Designing a minibinder for ribonuclease P protein

The target is the protein component of ribonuclease P from Veillonellaceae, part of the enzyme that trims the 5′ ends of precursor tRNAs.

Target sequence: MYELTKEQRLCKNHEYQLVYRRGKSYVNRRVVLYVLPRSPKQPTRIGFVTGKKIGCAVERNRCRRLMKEVYRLHQFELRDGFDLVLIGRSSLKYAGYKDAEHSILQLFRHARVLKKK

Starting binder, 92 residues: EEEEELSEEELEKQAIRGMIQGFLLIRDDLREFIQTGKAKENPEAALQMYEMLLLLREVIKELVEGFNAEEDFPDFKLVEGSTIFDEYLASQ

The site on the target includes a helix carrying N13, Y16, Q17, Y20 and R21, strands presenting V27, V32, Y34, V49 and I87, and the basic residues R9, K52, K53, R60, R64, K68 and R89. The binder meets it with two helices and a loop. All structures and outcomes here come from a computational model, so they are plausible predictions that no experiment has checked. Every substitution is in the binder, and each variant is compared with the reference, the best design up to that point.

What happens with E to L at position 8, L to A at position 55 and V to N at position 59? The variant ranks lower, and the model cannot place it reliably. Binder E8 originally forms salt bridges with target R9, R64 and K68, while L55 and V59 on the second helix rest against target V27 and I87. Losing either the charge or the nonpolar cover could be responsible.

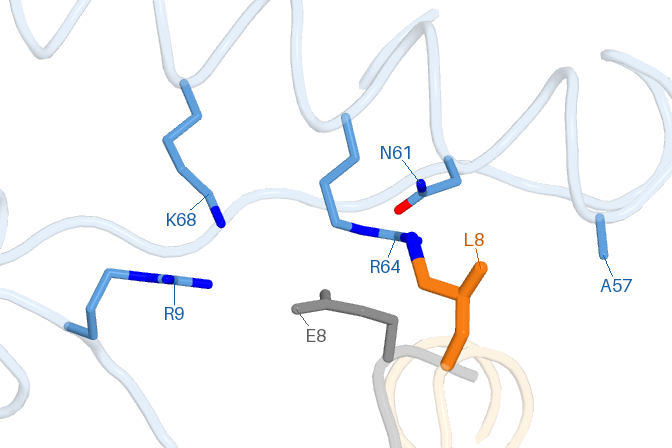
E to L at position 8 near target R9, R64 and K68, with the old side chain gray, the new one orange and target residues blue. Each close-up shows one of several predicted models, with close polar atoms joined by dashes; the text follows the consensus of the predictions, so the two can differ.

How do E to P at position 12 and E to Q at position 65 fare? They are predicted to impair binding, and no dependable pose emerges. In the reference, binder E12 hydrogen-bonds to target T50 and pairs with R64, and binder E65 pairs with target K53. Both charges disappear, and proline may also distort the first helix.

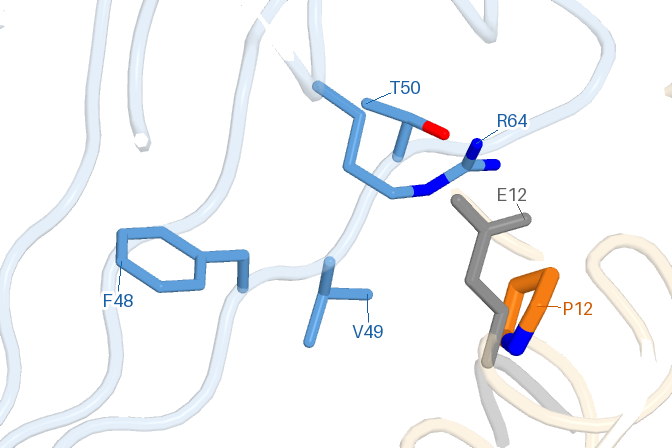
E to P at position 12, overlaid on the reference pose, near target V49, T50 and R64.

What does M to K at position 52 do? Computed binding goes up, and this variant becomes the reference. The methionine, on the second helix, only grazes target Y20, R21 and G23, whereas lysine hydrogen-bonds to the backbone of R21 and G23. Its amino group probably suits the carbonyls exposed where the target helix ends, outweighing a lost hydrogen bond between binder E62 and target S90.

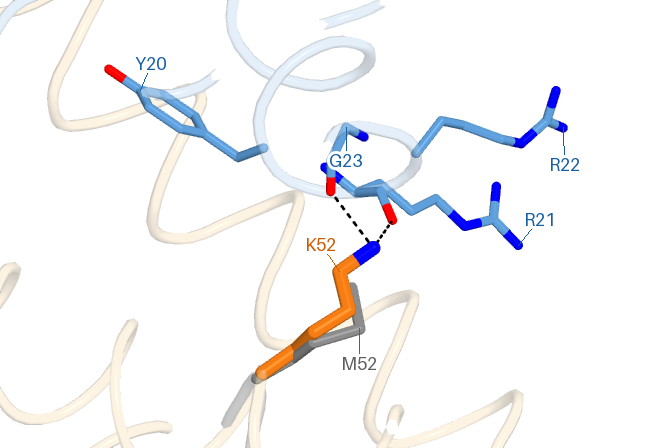
M to K at position 52 beside target Y20, R21 and G23.

What about Q to E at position 21? The ranking is about the same, so the reference stays. Glutamine on the first helix lies against target Q17, while glutamate only brushes N13 and Q17, suggesting that this contact contributes little.

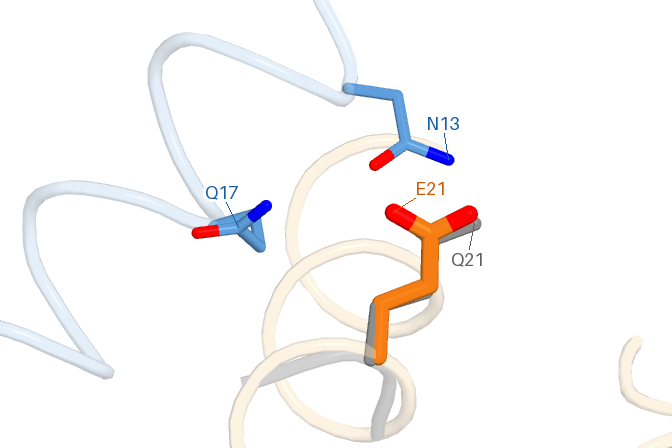
Q to E at position 21 beside target N13 and Q17.

What follows from A to W at position 15? The variant comes out far behind in the prediction. Alanine sits against target Y16. Tryptophan adds a hydrogen bond to it and reaches F48 and V49, but binder L11 and L25 lose contact with target C11 and Q17. The large ring may shift the first helix out of its close fit.

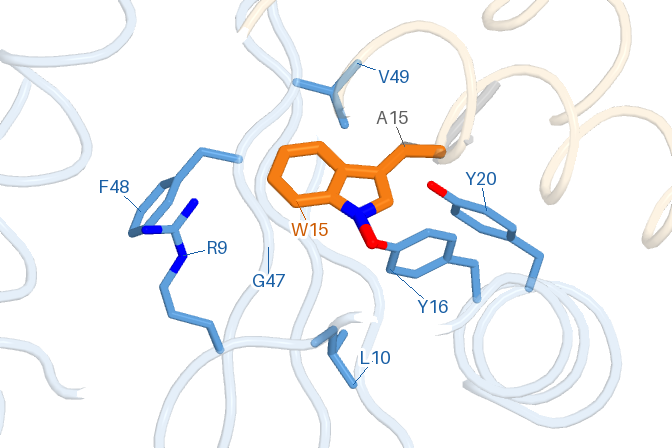
A to W at position 15 among target Y16, F48 and V49.

How do M to F at position 19 and L to F at position 55 compare? Computed binding drops sharply. Binder F19 keeps methionine's contact with target Y20 and adds Y34 and I87, while binder F55 trades target V27 for S25, V32 and Y34. Binder V59 and L63 both leave target I87, so one or both rings may lift the second helix off the strands.

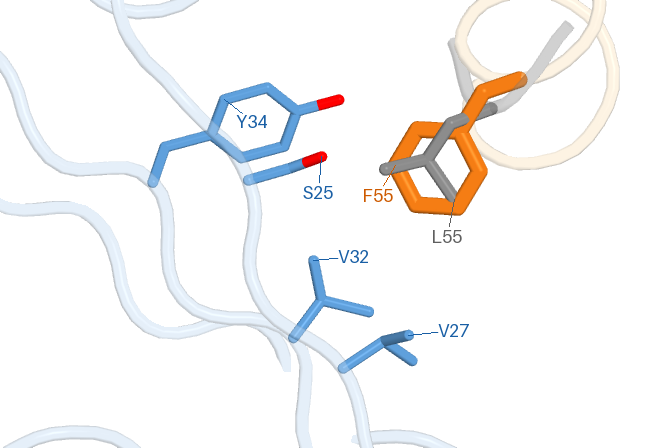
L to F at position 55 near target S25, V27, V32 and Y34.

What is the effect of I to E at position 26? It is predicted to destabilize the complex. Isoleucine's nonpolar contact with target R21 becomes a salt bridge, and binder K52 loses its hydrogen bond to target G23. The new charge pair apparently does not repay those losses.

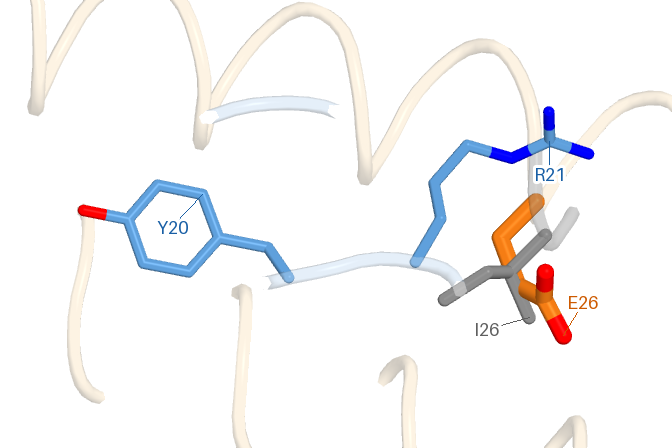
I to E at position 26 beside target Y20 and R21.

And L to Y at position 55? This ranks far lower. Leucine rests on target V27, but tyrosine makes only glancing contact with V27, V32 and Y34. Binder L56 and V59 also come away from target Y20 and I87, again suggesting that a ring here unseats the helix.

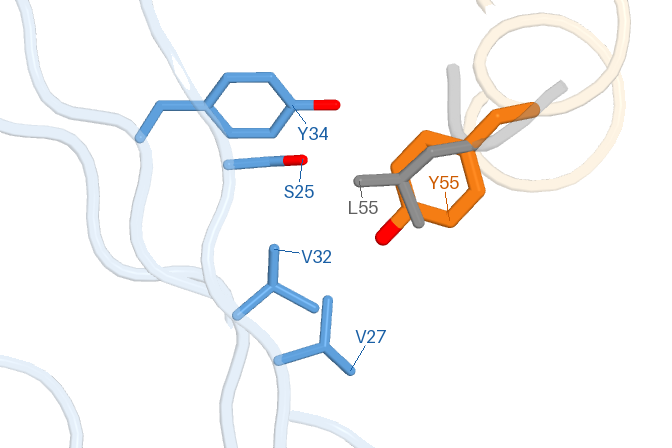
L to Y at position 55 near target V27, V32 and Y34.

What comes of E to D at position 8 with G to A at position 18? The pair comes out behind in the prediction. Aspartate keeps the salt bridge to target R64, and alanine settles against target Y16, Q17 and Y20, which glycine hardly reaches. Binder L11, L25 and L56, however, lose contact with target C11, Q17 and Y20. Neither substitution can be blamed alone.

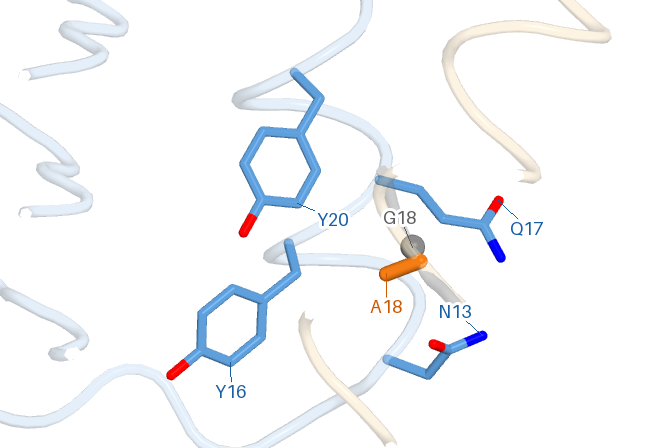
G to A at position 18 among target N13, Y16, Q17 and Y20.

How does E to D at position 58 fare? Computed binding is essentially unchanged, and the reference is kept. The shorter acid on the second helix gives up a salt bridge with target R89, which seems dispensable, perhaps because binder E62 can also pair with that arginine.

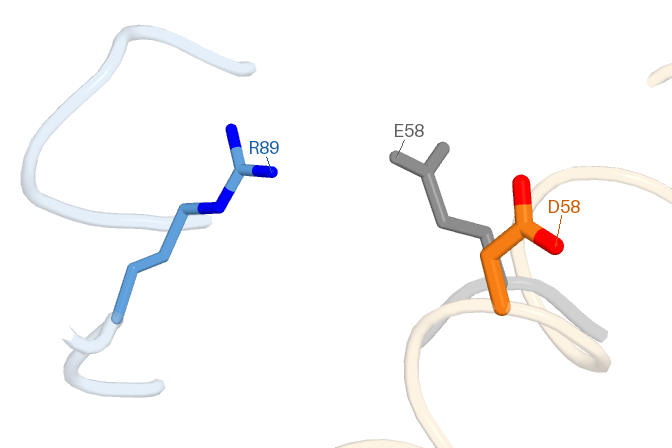
E to D at position 58 beside target R89.

What happens with G to Q at position 18 and G to Y at position 66? They are predicted to impair binding. Both glycines make scant contact. Glutamine lies against target N13, Y16, Q17 and Y20 and hydrogen-bonds to Q17, while the loop tyrosine meets target K52 and K53. Yet binder L11 and L56 lose target C11 and Y20, so the added bulk may displace neighboring contacts.

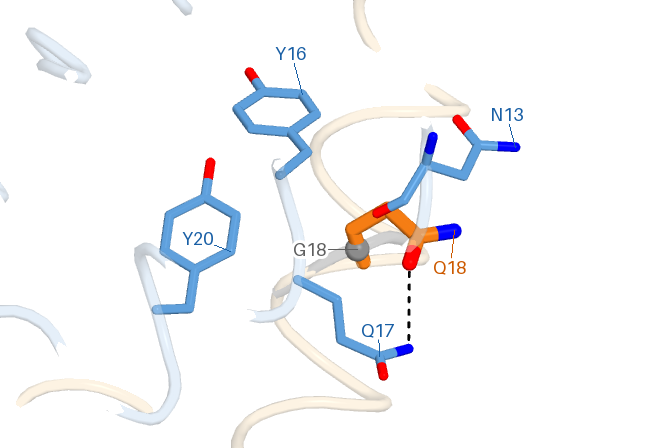
G to Q at position 18 among target N13, Y16, Q17 and Y20.

What does R to Q at position 17 do? The variant ranks about level and is not carried forward. Either side chain only skims target N13, consistent with a position at the edge of the interface.

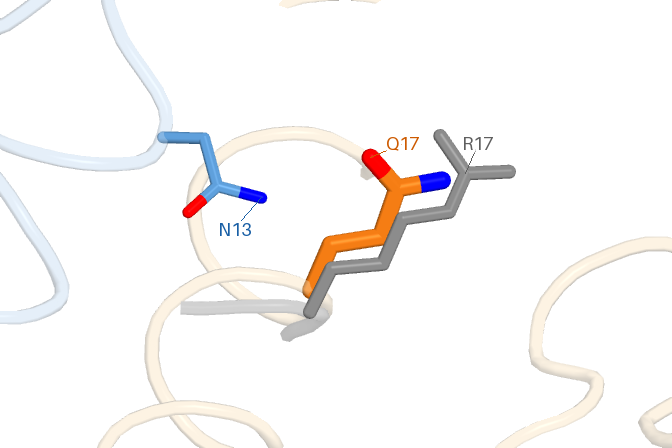
R to Q at position 17 beside target N13.

What about M to W at position 19 and F to W at position 67? Computed binding goes down steeply, with no trustworthy placement of the binder. In the reference, binder M19 rests on target Y20 and binder F67 on target K52. Tryptophan may be too large at either site, but without a pose the cause stays open.

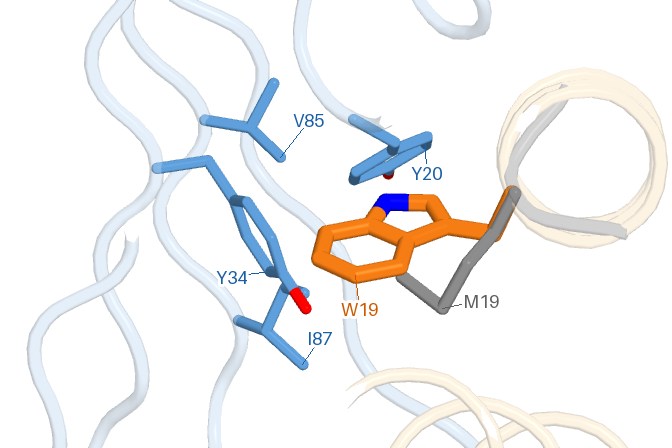
M to W at position 19, overlaid on the reference pose, near target Y20, Y34 and I87.

How do L to K at position 25, L to F at position 56 and V to F at position 59 fare? Together they rank far lower. Binder K25 still meets target Q17 and R21, and binder F56 still meets target Y20 and Y34, but position 59 moves from target I87 to V27, V32 and Y34. Binder L55 loses target V27, and binder D29 loses its salt bridge to target R21. Crowding over the strands and a positive charge near that arginine are both plausible causes.

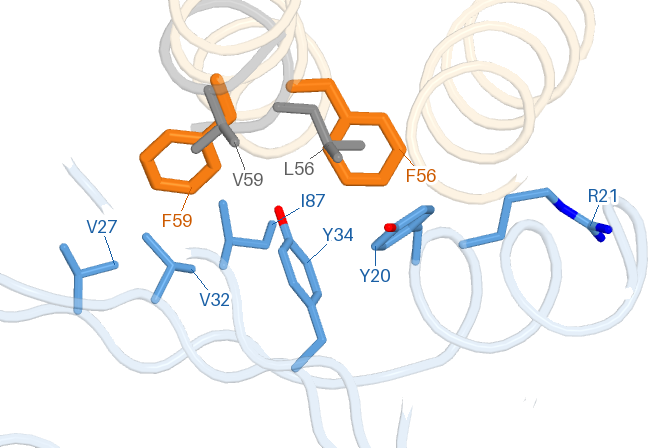
V to F at position 59 and L to F at position 56 near target Y20, V27, Y34 and I87.

What follows from E to D at position 12 with R to K at position 57? The pair is predicted to improve binding and joins K52 in the new reference. Aspartate preserves the hydrogen bonds to the side chain and backbone of target T50, and pairs with R60 as well as R64. Binder E9 also gains a salt bridge to target R60. Position 57 has no lasting target contact before or after, so the shorter acid is the likelier contributor, though it is not tested alone.

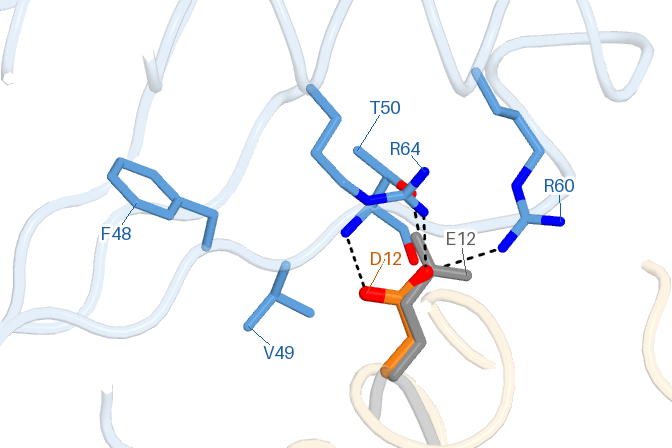
E to D at position 12 near target T50, R60 and R64.

What is the effect of L to F at position 56 and E to Q at position 62? Computed binding goes down. Phenylalanine adds target Y20 to leucine's contact with Y34, but neutral glutamine forfeits the salt bridge to target R89. Binder D29 also parts from target R21. The lost charge pairs, the ring or both may be at fault.

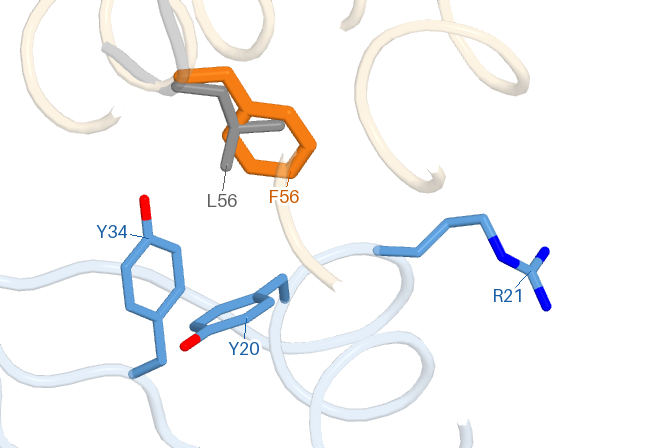
L to F at position 56 near target Y20, R21 and Y34.

What comes of Q to E at position 14, G to A at position 18 and G to A at position 22? The variant comes out far ahead in the prediction and becomes the reference. All three original residues touch the target only lightly. Binder E14 now hydrogen-bonds to target N13 through backbone and side chain, binder A18 nestles among target N13, Y16, Q17 and Y20, and binder A22 meets target Y20 and R21. Binder L25 loses target Q17 and binder D29 loses target R21.

The methyl groups plausibly fill shallow gaps while steadying the helix. Credit belongs to the set, particularly since A18 also appears in the lower-ranked variant with D8.

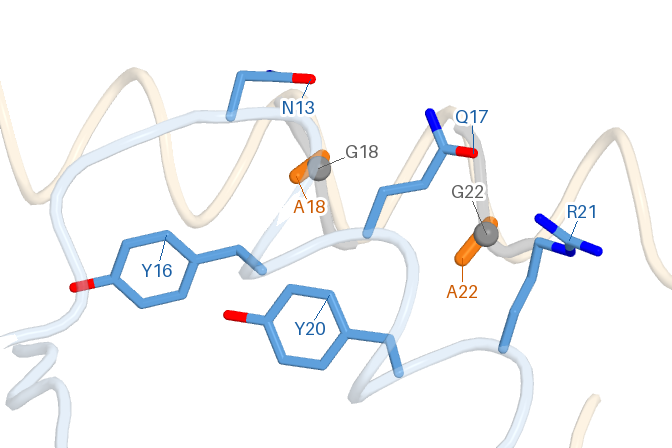
G to A at positions 18 and 22 along target N13, Y16, Q17, Y20 and R21.

How do A to N at position 18, E to D at position 65 and F to K at position 67 compare? They are predicted to destabilize the complex. Asparagine adds hydrogen bonds to target N13 and Q17, but binder E14 loses its backbone bond to the former and binder Q21 its bond to the latter. In the loop, D65 touches target K52 but gives up the salt bridge and backbone hydrogen bond to K53, and binder K67 loses phenylalanine's hold on target G51 and K52. The loop losses may outweigh what is mostly an exchange of hydrogen bonds.

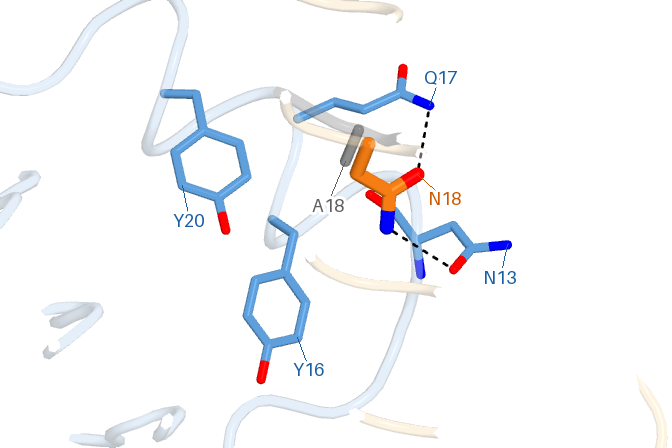
A to N at position 18 among target N13, Y16, Q17 and Y20.

What does L to M at position 25 do? Predicted binding holds roughly steady, and the reference stays. Both side chains lean on target R21, so they seem interchangeable, although binder Q21 loses its hydrogen bond to target Q17 and the backbone of binder E8 gains one to target R64.

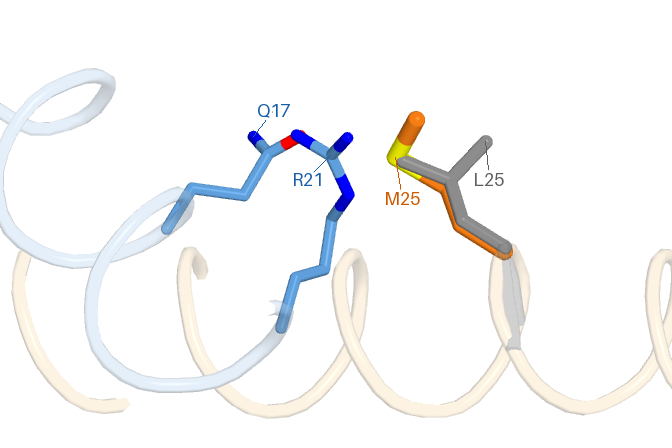
L to M at position 25 beside target Q17 and R21.

Which design is best overall? It is the one carrying D12, E14, A18, A22, K52 and K57, which ranks far above the start and has a confidently predicted interface.

Final sequence: EEEEELSEEELDKEAIRAMIQAFLLIRDDLREFIQTGKAKENPEAALQMYEKLLLLKEVIKELVEGFNAEEDFPDFKLVEGSTIFDEYLASQ

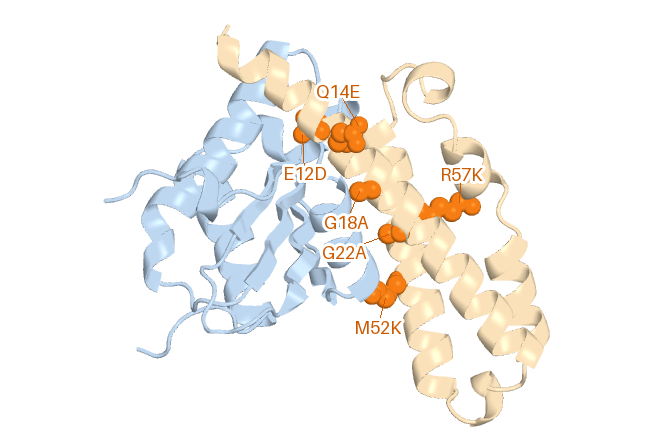
The final complex, with the target pale blue, the binder pale orange and side chains that differ from the start as orange spheres.

What does this target want from a binder? On the first helix, the predictions favor acids at positions 8, 9 and 12 facing target R9, R60, R64 and K68, with position 12 also hydrogen-bonding to target T50. They favor alanines at 15, 18 and 22 against the target helix, together with a glutamate at 14 that reaches target N13. Modest nonpolar side chains at 19, 26, 55, 56, 59 and 63 cover target Y20, R21 and the strands, and lysine at 52 bonds to the backbone at the end of the target helix. The best design also keeps E62 against target R89, and E65 and F67 against the target's G51 to K53 loop, though these are changed only in combination.

Binder positions 17, 21, 25 and 58 tolerate the single substitutions tried. The predictions disfavor large rings at 15 and 55 and an acid at 26, as well as combinations that put aromatics at 19, 56 or 59, amides at 18 or proline at 12. Extra contacts from a bulky side chain repeatedly come with losses elsewhere, so the modelled preference is for a close fit of small and medium side chains, bordered by complementary charges.